Mutating a minibinder against UPF0102 protein A2V92_01755

The target was UPF0102 protein A2V92_01755 from Candidatus Muproteobacteria.

Target sequence: MPADDPVNLSHGRQAEDLARRHLGRNGLKFLQSNYRCPFGEIDLVMLDGDTIVFVEVRYRARADFGAPAETVDARKQGRLRATAAHFLQRERWASKKPCRFDIVAVTGAGTDSLRWLQNAF

Starting binder sequence: MKIFKVKPVSKKEYKKLLKEIIKKLKKKYKVEIFKVDDNIFVWIKSKANDEFSQPVLIFYKNKLYIKER

Co-folded model of the target and the binder:
Amino acid sequence: MPADDPVNLSHGRQAEDLARRHLGRNGLKFLQSNYRCPFGEIDLVMLDGDTIVFVEVRYRARADFGAPAETVDARKQGRLRATAAHFLQRERWASKKPCRFDIVAVTGAGTDSLRWLQNAF
Amino acid sequence: MKIFKVKPVSKKEYKKLLKEIIKKLKKKYKVEIFKVDDNIFVWIKSKANDEFSQPVLIFYKNKLYIKER
């Protein structure tokens, strides 16, 4: 393992992979990861039947202190909404589909604890 | 089919138009407004079923984009 890599980026990618695989096992189709625009980024874009699902993946090494991993503050919510709107404006096939925002919280220091919160905001 | 329609507006004119559109939307939908930097994003949800939402109006780079039906 490269000891000098940014640890938060490595854990973030692992958490995204875990989230994507979990959502896939539950029947969601993967569309893309790391959608970026000038307003921000969305970790995962998935399809649940006809519904486009914008997924925020949260990683915490421990689940002991601070704000719950299952919450996204109002500023972040606004940036996610703006980024999702940008995605929908570009993707003609997606423009008339319903959408929602989910959170996948991954907690672990060598153990996988995954919580999937549908329609979290 | 075009998802959003570009409408050139002055700063004064966009505020009036935005207020009028939001007022009409609130009669039928739950309306959520997000300001990100100098941009405005208006989203709606059904009052009966709030599990799903969609953007209907975007103010971006001094242009107003309105979702076509």
């Amino acid at each position: 393992m490269p000891a000098d890599d940014p640890v938060n980026l490595s854990h973030g990618r692992q958490a995204e992979d875990l989230a994507r695989r979990h959502l896939g096992r539950n029947g969601l189709k993967f569309l893309q990861s790391n959608y970026r625009c000038p307003f921000g980024e969305i970790d995962l874009v998935m399809l649940d039947g006809d519904t486009i699902v914008f997924v925020e993946v949260r990683y915490r090494a421990r689940a002991d202190f601070g704000a719950p991993a299952e919450t996204v503050d109002a500023r972040k919510q606004g940036r996610l909404r703006a980024t999702a709107a940008h995605f929908l404006q570009r993707e003609r096939w997606a423009s008339k589909k319903p959408c929602r925002f989910d959170i996948v919280a991954v907690t672990g220091a060598g153990t996988d604890s995954l919580r999937w919160l549908q329609n979290a905001f | 089919m075009k998802i959003f329609k570009v409408k050139p507006v002055s700063k004064k004119e966009y505020k009036k138009l935005l207020k009028e559109i939001i007022k009409k939307l609130k009669k039928k939908y739950k309306v959520e407004i997000f300001k990100v930097d100098d941009n405005i994003f208006v989203w709606i949800k059904s009052k009966a079923n709030d599990e799903f939402s969609q953007p209907v109006l975007i103010f971006y780079k001094n242009k107003l984009y309105i979702k076509e039906r």

All structures and binding effects described here were predicted by computer, and none is an experimental finding.

The first design introduced D37->S into the starting binder, which served as the baseline. The binder's D37 sat in a loop and formed a salt bridge with the target's R79. Predicted affinity decreased. Serine made no stable contact, and the neighboring V36 lost its packing against the target's G78 and A82. The charge pair probably helped hold this edge of the binder in place, so aspartate stayed.

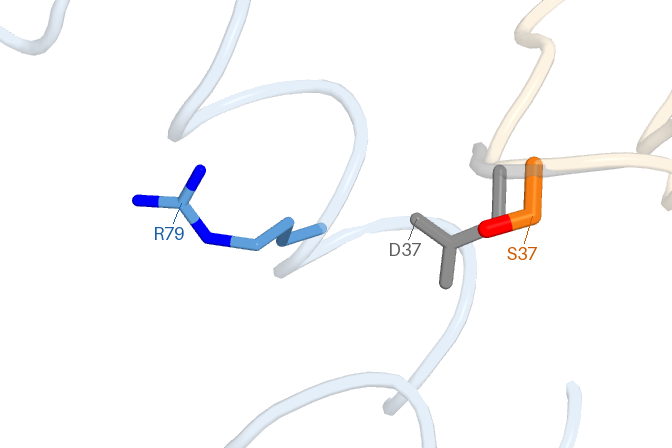
D37->S beside the target's R79, with the old side chain in gray, the new one in orange and target residues in blue. Only one of the repeated predictions is pictured each time, with dashes for its possible hydrogen bonds; the text counts only contacts that most of the models share.

The next design tested S53->V in the binder's fourth strand. S53 hydrogen-bonded to the target's R81 and shared a backbone hydrogen bond with its C99. Predicted affinity was essentially unchanged. Valine lost both bonds and only grazed C99, but the binder's F52 now packed against C99, while its Q54 reached the target's L88 and the backbone of A94. These gains may have offset the losses. The baseline kept its serine.

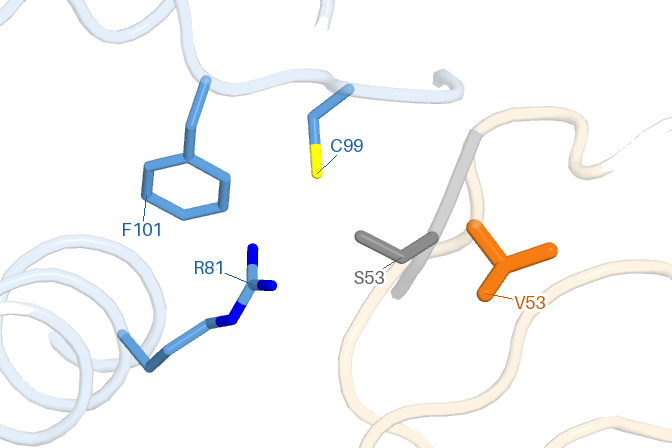
S53->V with the target's R81, C99 and F101.

In the second strand, F34->Y altered a ring that lay against G78 and R81 on a target helix. This mutation was expected to enhance affinity. Tyrosine preserved the packing and added a hydrogen bond to R81. The likely benefit came from its hydroxyl, which offered the arginine a polar partner without giving up the flat aromatic surface. This design became the baseline.

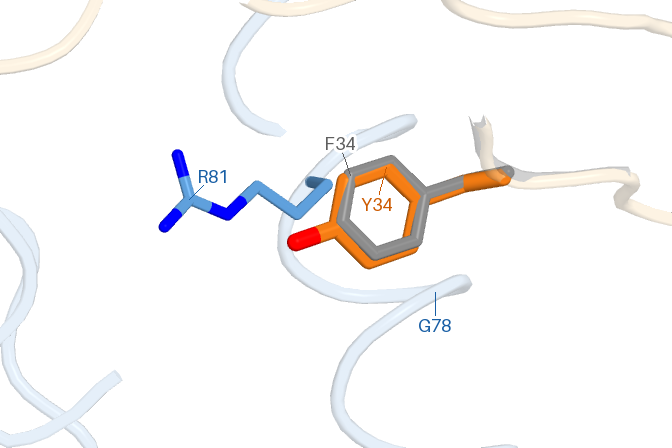
F34->Y with the target's G78 and R81.

Near the binder's N-terminus, I3->P replaced a loop residue that only brushed the target's S95. The design scored above the baseline. Proline packed against the target's Q89 and S95, and the binder's I58 gained contact with A85 of the target. Because proline restricts backbone motion, it may have steadied the terminus in a shape that fitted this surface. P3 was carried forward.

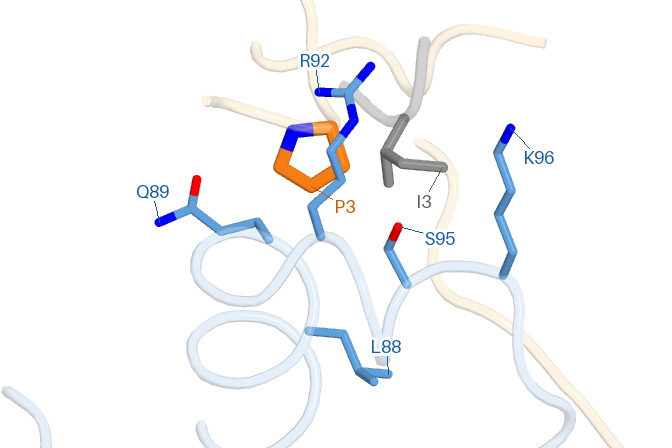
I3->P with the target's L88, Q89, R92, S95 and K96.

The following design combined W43->F, E51->K and K61->N. W43, in the third strand, lay against the target's R81, A84, A85, C99 and F101. Of the loop residues, E51 lightly touched the target's C99, R100 and N119, and K61 had no stable contact. The design was predicted to bind more weakly and was dropped. F43 kept R81, A85 and F101 but lost A84 and C99. K51 packed against N119 and made a backbone hydrogen bond to it, while N61 stayed clear of the target. The smaller ring plausibly left a largely hydrophobic patch underfilled, although its effect was not isolated.

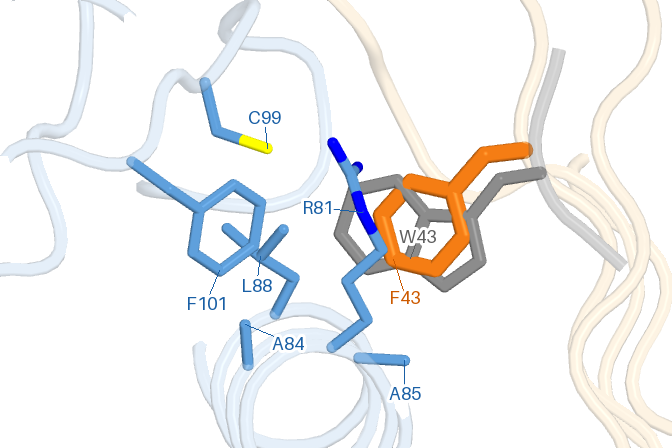
W43->F with the target's R81, A84, A85, L88, C99 and F101.

K2->M, E32->R and F41->I were then made together. In this baseline, K2 grazed the target's R92 and E32 grazed its R81, whereas F41, in the third strand, packed against the target's F39, A82 and A85. The combination was predicted to diminish binding. M2 made only glancing contacts, R32 had no stable partner, and I41 lost A85, though W43 gained a hydrogen bond to the backbone of R81. Either the shorter reach of isoleucine or a positive charge near R81 could have been responsible. None of these mutations was kept.

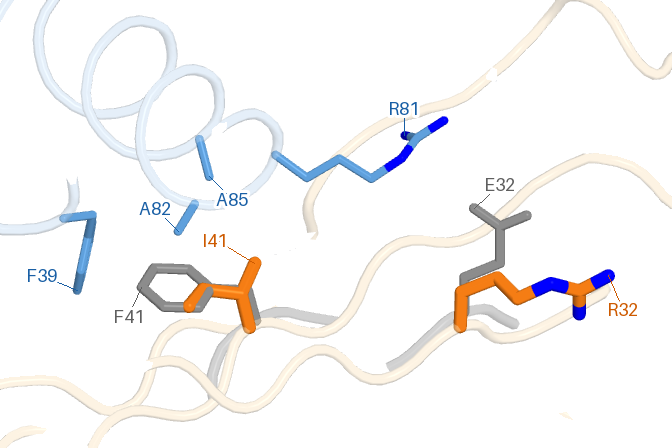
F41->I and E32->R with the target's F39, R81, A82 and A85.

At the C-terminal end, E68->N changed a loop residue with no lasting target contact. Predicted affinity increased, and the design became the baseline. Asparagine only skimmed the target's K96, and the backbone hydrogen bond between the binder's S53 and the target's C99 disappeared. The contacts did not explain the gain.

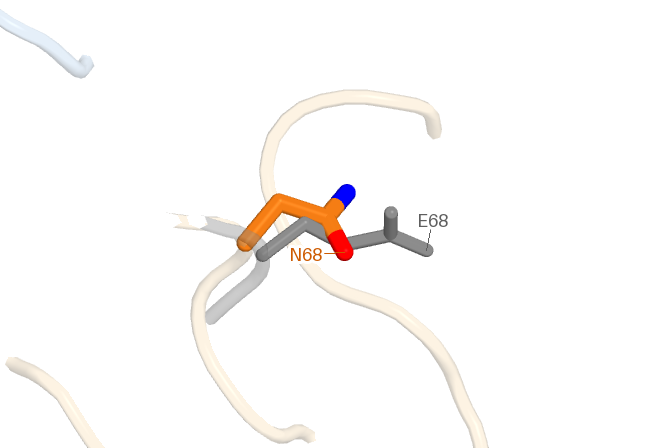
E68->N, with no target residue close enough to be drawn.

The next design carried F4->W, S10->T and P55->L. F4, in the first strand, rested on the target's Q89, S10 lay in a loop without stable target contacts, and P55, in the fourth strand, packed against the target's A85 and L88. This design was predicted to bind more tightly, and all three mutations were retained. W4 lightly touched L88, Q89 and S95, T10 found no partner, and L55 kept proline's contacts. Elsewhere, W43 reached the target's L88, D50 made a backbone hydrogen bond to its N119, and the S53 bond to C99 returned, while I58 lost A85. Leucine has the backbone NH that proline lacks and may have suited the strand better, but no single mutation could be credited.

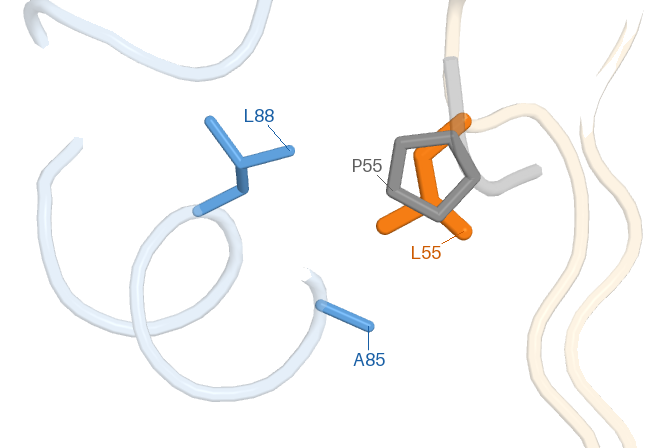
P55->L with the target's A85 and L88.

E32->I, F41->I and Y65->N followed. E32, in the second strand, now formed a salt bridge with the target's R81. F41 still covered the target's F39, A82 and A85, and Y65, in the fifth strand, leaned on its Q89. The design scored far below the baseline and was discarded. Its placement on the target was too uncertain for new contacts to be assigned. Removing a charge pair and two aromatic rings at once probably stripped away too much of the interface.

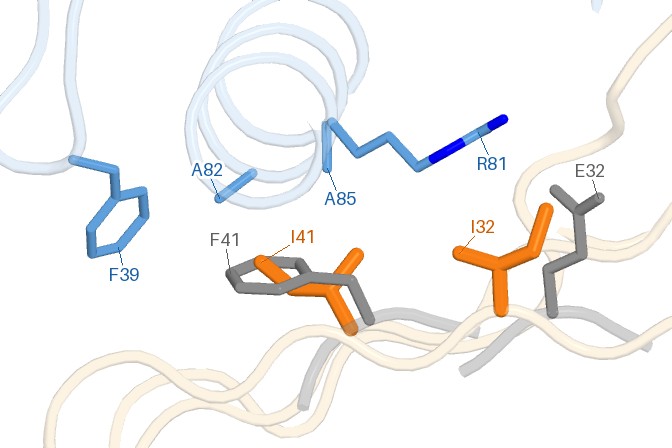
F41->I and E32->I with the target's F39, R81, A82 and A85.

D37->S was tried again, this time on the updated baseline, where D37 still paired with the target's R79. Predicted affinity fell sharply, and no reliable binding arrangement emerged. Serine had now been unfavorable in two backgrounds, which supported the inference that this loop depended on a negative charge facing R79. D37 remained.

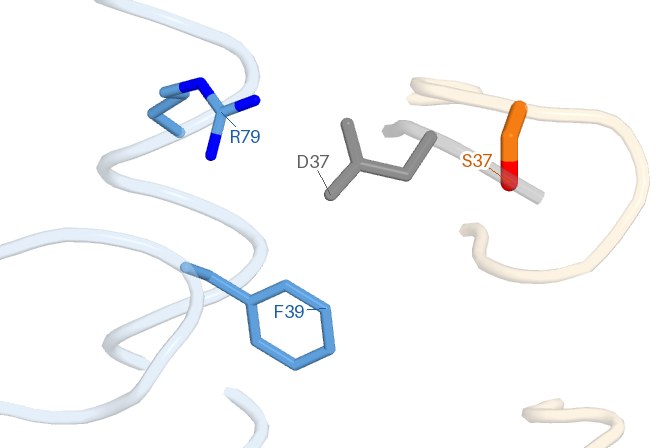
D37->S overlaid on the baseline's pose, with the target's F39 and R79.

Another design brought together E32->M, D50->Y and Y65->E. The original residues supplied the salt bridge to the target's R81, a backbone hydrogen bond to its N119 and packing against its Q89, respectively. The set was expected to reduce affinity greatly and was rejected. M32 lay against R81 without pairing with its charge, Y50 hardly reached N119, and E65 hydrogen-bonded to Q89. The binder's R69 also lost a backbone hydrogen bond to the target's K96. New contacts from the binder's V36, E51 and Y60 apparently did not compensate. The missing salt bridge was one plausible cause among several.

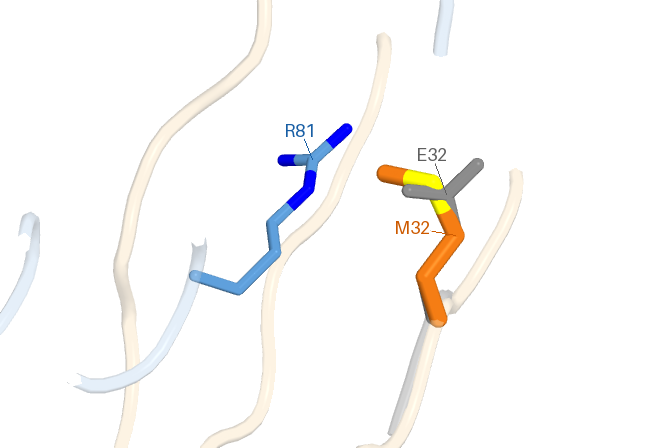
E32->M with the target's R81.

S53->F placed an aromatic ring where serine hydrogen-bonded to the target's R81 and, through its backbone, to C99. The mutation was predicted to diminish binding severely, and the binder could not be positioned with confidence. Since valine had been tolerated in an earlier background, bulk was a likelier problem than the missing hydroxyl. A ring probably could not fit where this strand ran close to the target. Serine was kept.

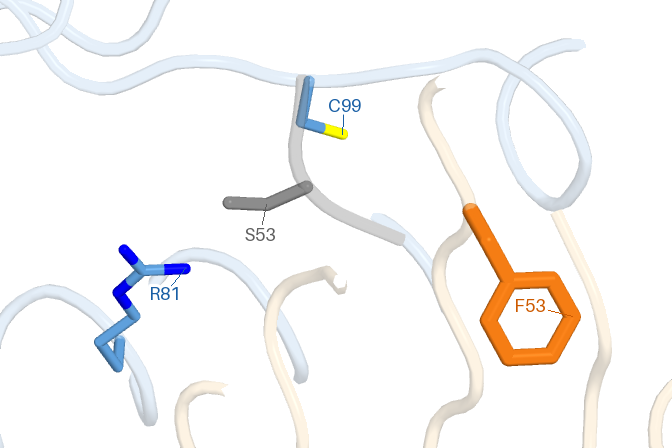
S53->F overlaid on the baseline's pose, with the target's R81 and C99.

The next combination was K2->E, D38->G and Y60->R. Neither K2 nor D38, both in loops, had a stable target contact, while Y60, in the fourth strand, packed against the target's F39. The design was predicted to boost binding and became the baseline. E2 formed a salt bridge with the target's R92, G38 remained without a partner, and R60 maintained the packing on F39, as arginine's long side chain and flat tip can do against a ring. Charge reversal near R92 was an appealing explanation, although it was not tested alone.

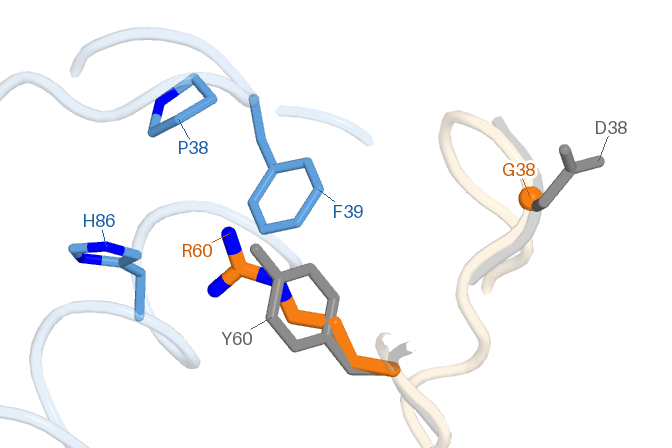
Y60->R and D38->G with the target's P38, F39 and H86.

E51->K was then tested by itself, at a loop position that only grazed the target's C99, R100 and N119. The design scored about level with the baseline, which kept E51. Lysine made the same faint contacts, suggesting that charge mattered little here. In hindsight, this pointed toward W43->F or K61->N as the source of the earlier predicted loss, though the background had since changed.

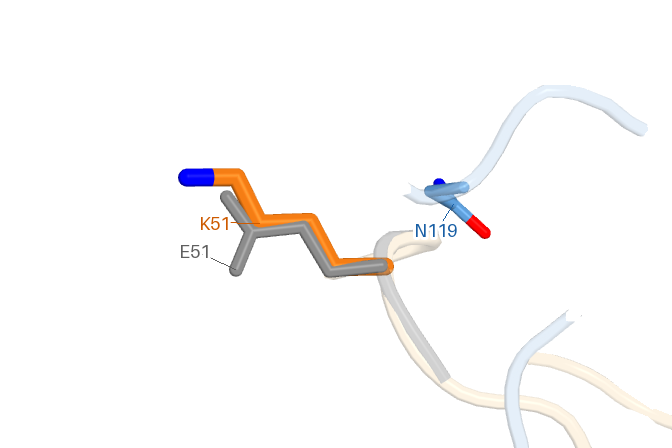
E51->K with the target's N119.

K35->E, Q54->Y and V56->Y altered the second and fourth strands. K35 and V56 had no stable target contacts, and Q54 just brushed the target's K96 and P98. Predicted affinity decreased steeply, leaving no trustworthy model of the complex, and the baseline stood. The old contacts offered little explanation. The two tyrosines may have crowded the interface or disturbed the binder's own fold.

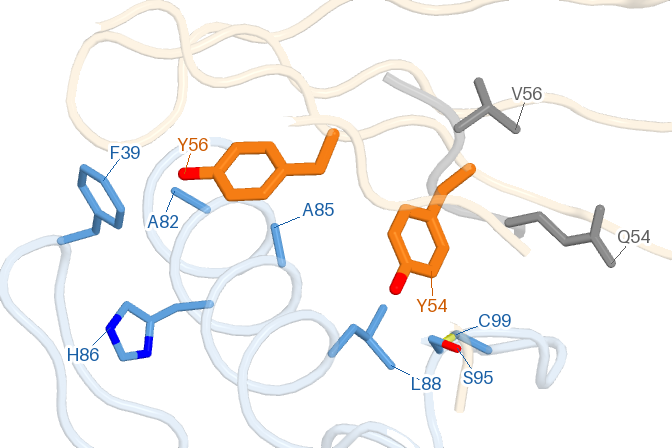
Q54->Y and V56->Y overlaid on the baseline's pose, with the target's F39, A82, A85, H86, L88, S95 and C99.

L55->M exchanged one hydrophobic side chain for another at the strand position facing the target's A85 and L88. The design was predicted to bind more weakly, so leucine stayed. Methionine touched the same residues, and the contacts alone did not account for the difference. Branched leucine may have fitted more snugly than the longer, more flexible methionine.

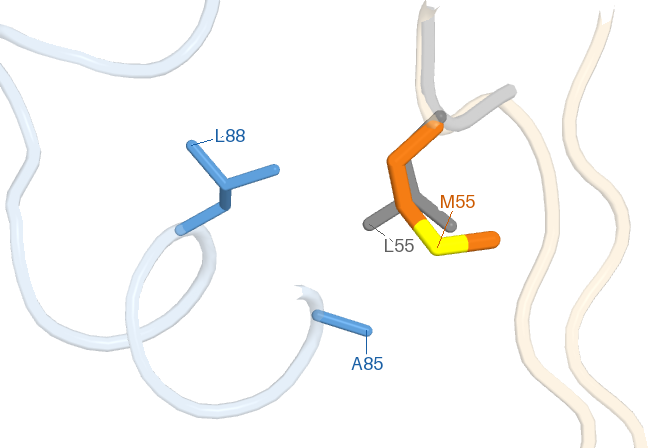
L55->M with the target's A85 and L88.

Y34->K replaced the ring that packed against the target's G78 and R81 and hydrogen-bonded to R81. This mutation was expected to reduce affinity drastically, and no dependable pose was found. Lysine lacked the flat surface shared by phenylalanine and tyrosine, and it probably brought a repelling charge close to R81. Y34 was retained.

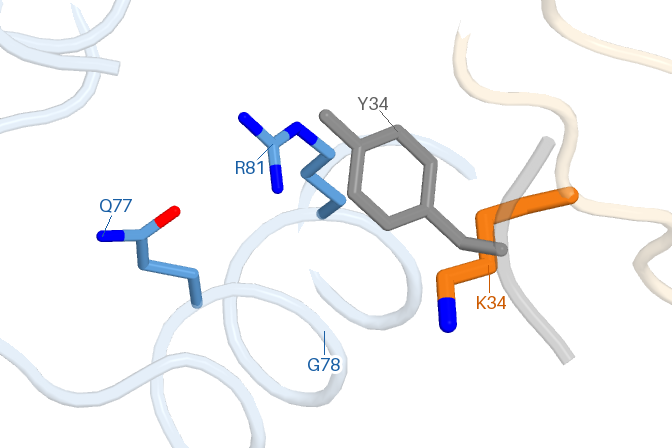
Y34->K with the target's Q77, G78 and R81.

The best design overall was therefore the one that added K2->E, D38->G and Y60->R to the previously accepted F34->Y, I3->P, E68->N, F4->W, S10->T and P55->L. It was predicted to bind far more tightly than the starting binder, with a confidently modelled interface.

Final binder sequence: MEPWKVKPVTKKEYKKLLKEIIKKLKKKYKVEIYKVDGNIFVWIKSKANDEFSQLVLIFRKNKLYIKNR

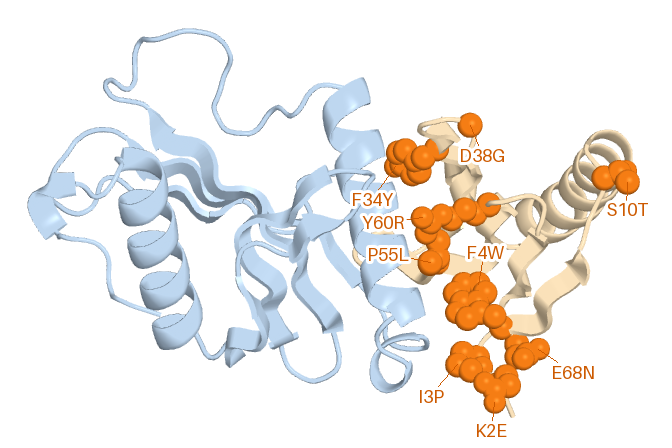
The whole final complex, with the target in pale blue, the binder in pale orange and side chains that differ from the start as orange spheres.

Taken together, the predictions favored a binder that laid aromatic and hydrophobic strand residues across the target's helix from G78 to Q89 and the nearby F39, C99 and F101. The clearest preferences were tyrosine at binder position 34, for both packing and hydrogen bonding, and leucine over methionine at 55. W43 and F41 covered the center of this surface, and designs with smaller residues there scored lower, though always with other mutations present. Proline at 3 was favored at the edge near the target's S95.

Around that core, the predictions favored acidic partners for the target's arginines. The evidence was strongest for D37 facing R79, while E32 facing R81 and E2 facing R92 were supported only by combined mutations. Position 53 suited a small side chain, and position 51 accepted either charge. The changes to avoid were losing the acid at 37, placing lysine at 34 or a bulky ring at 53 and, less certainly, replacing E32 or shrinking the central aromatic residues.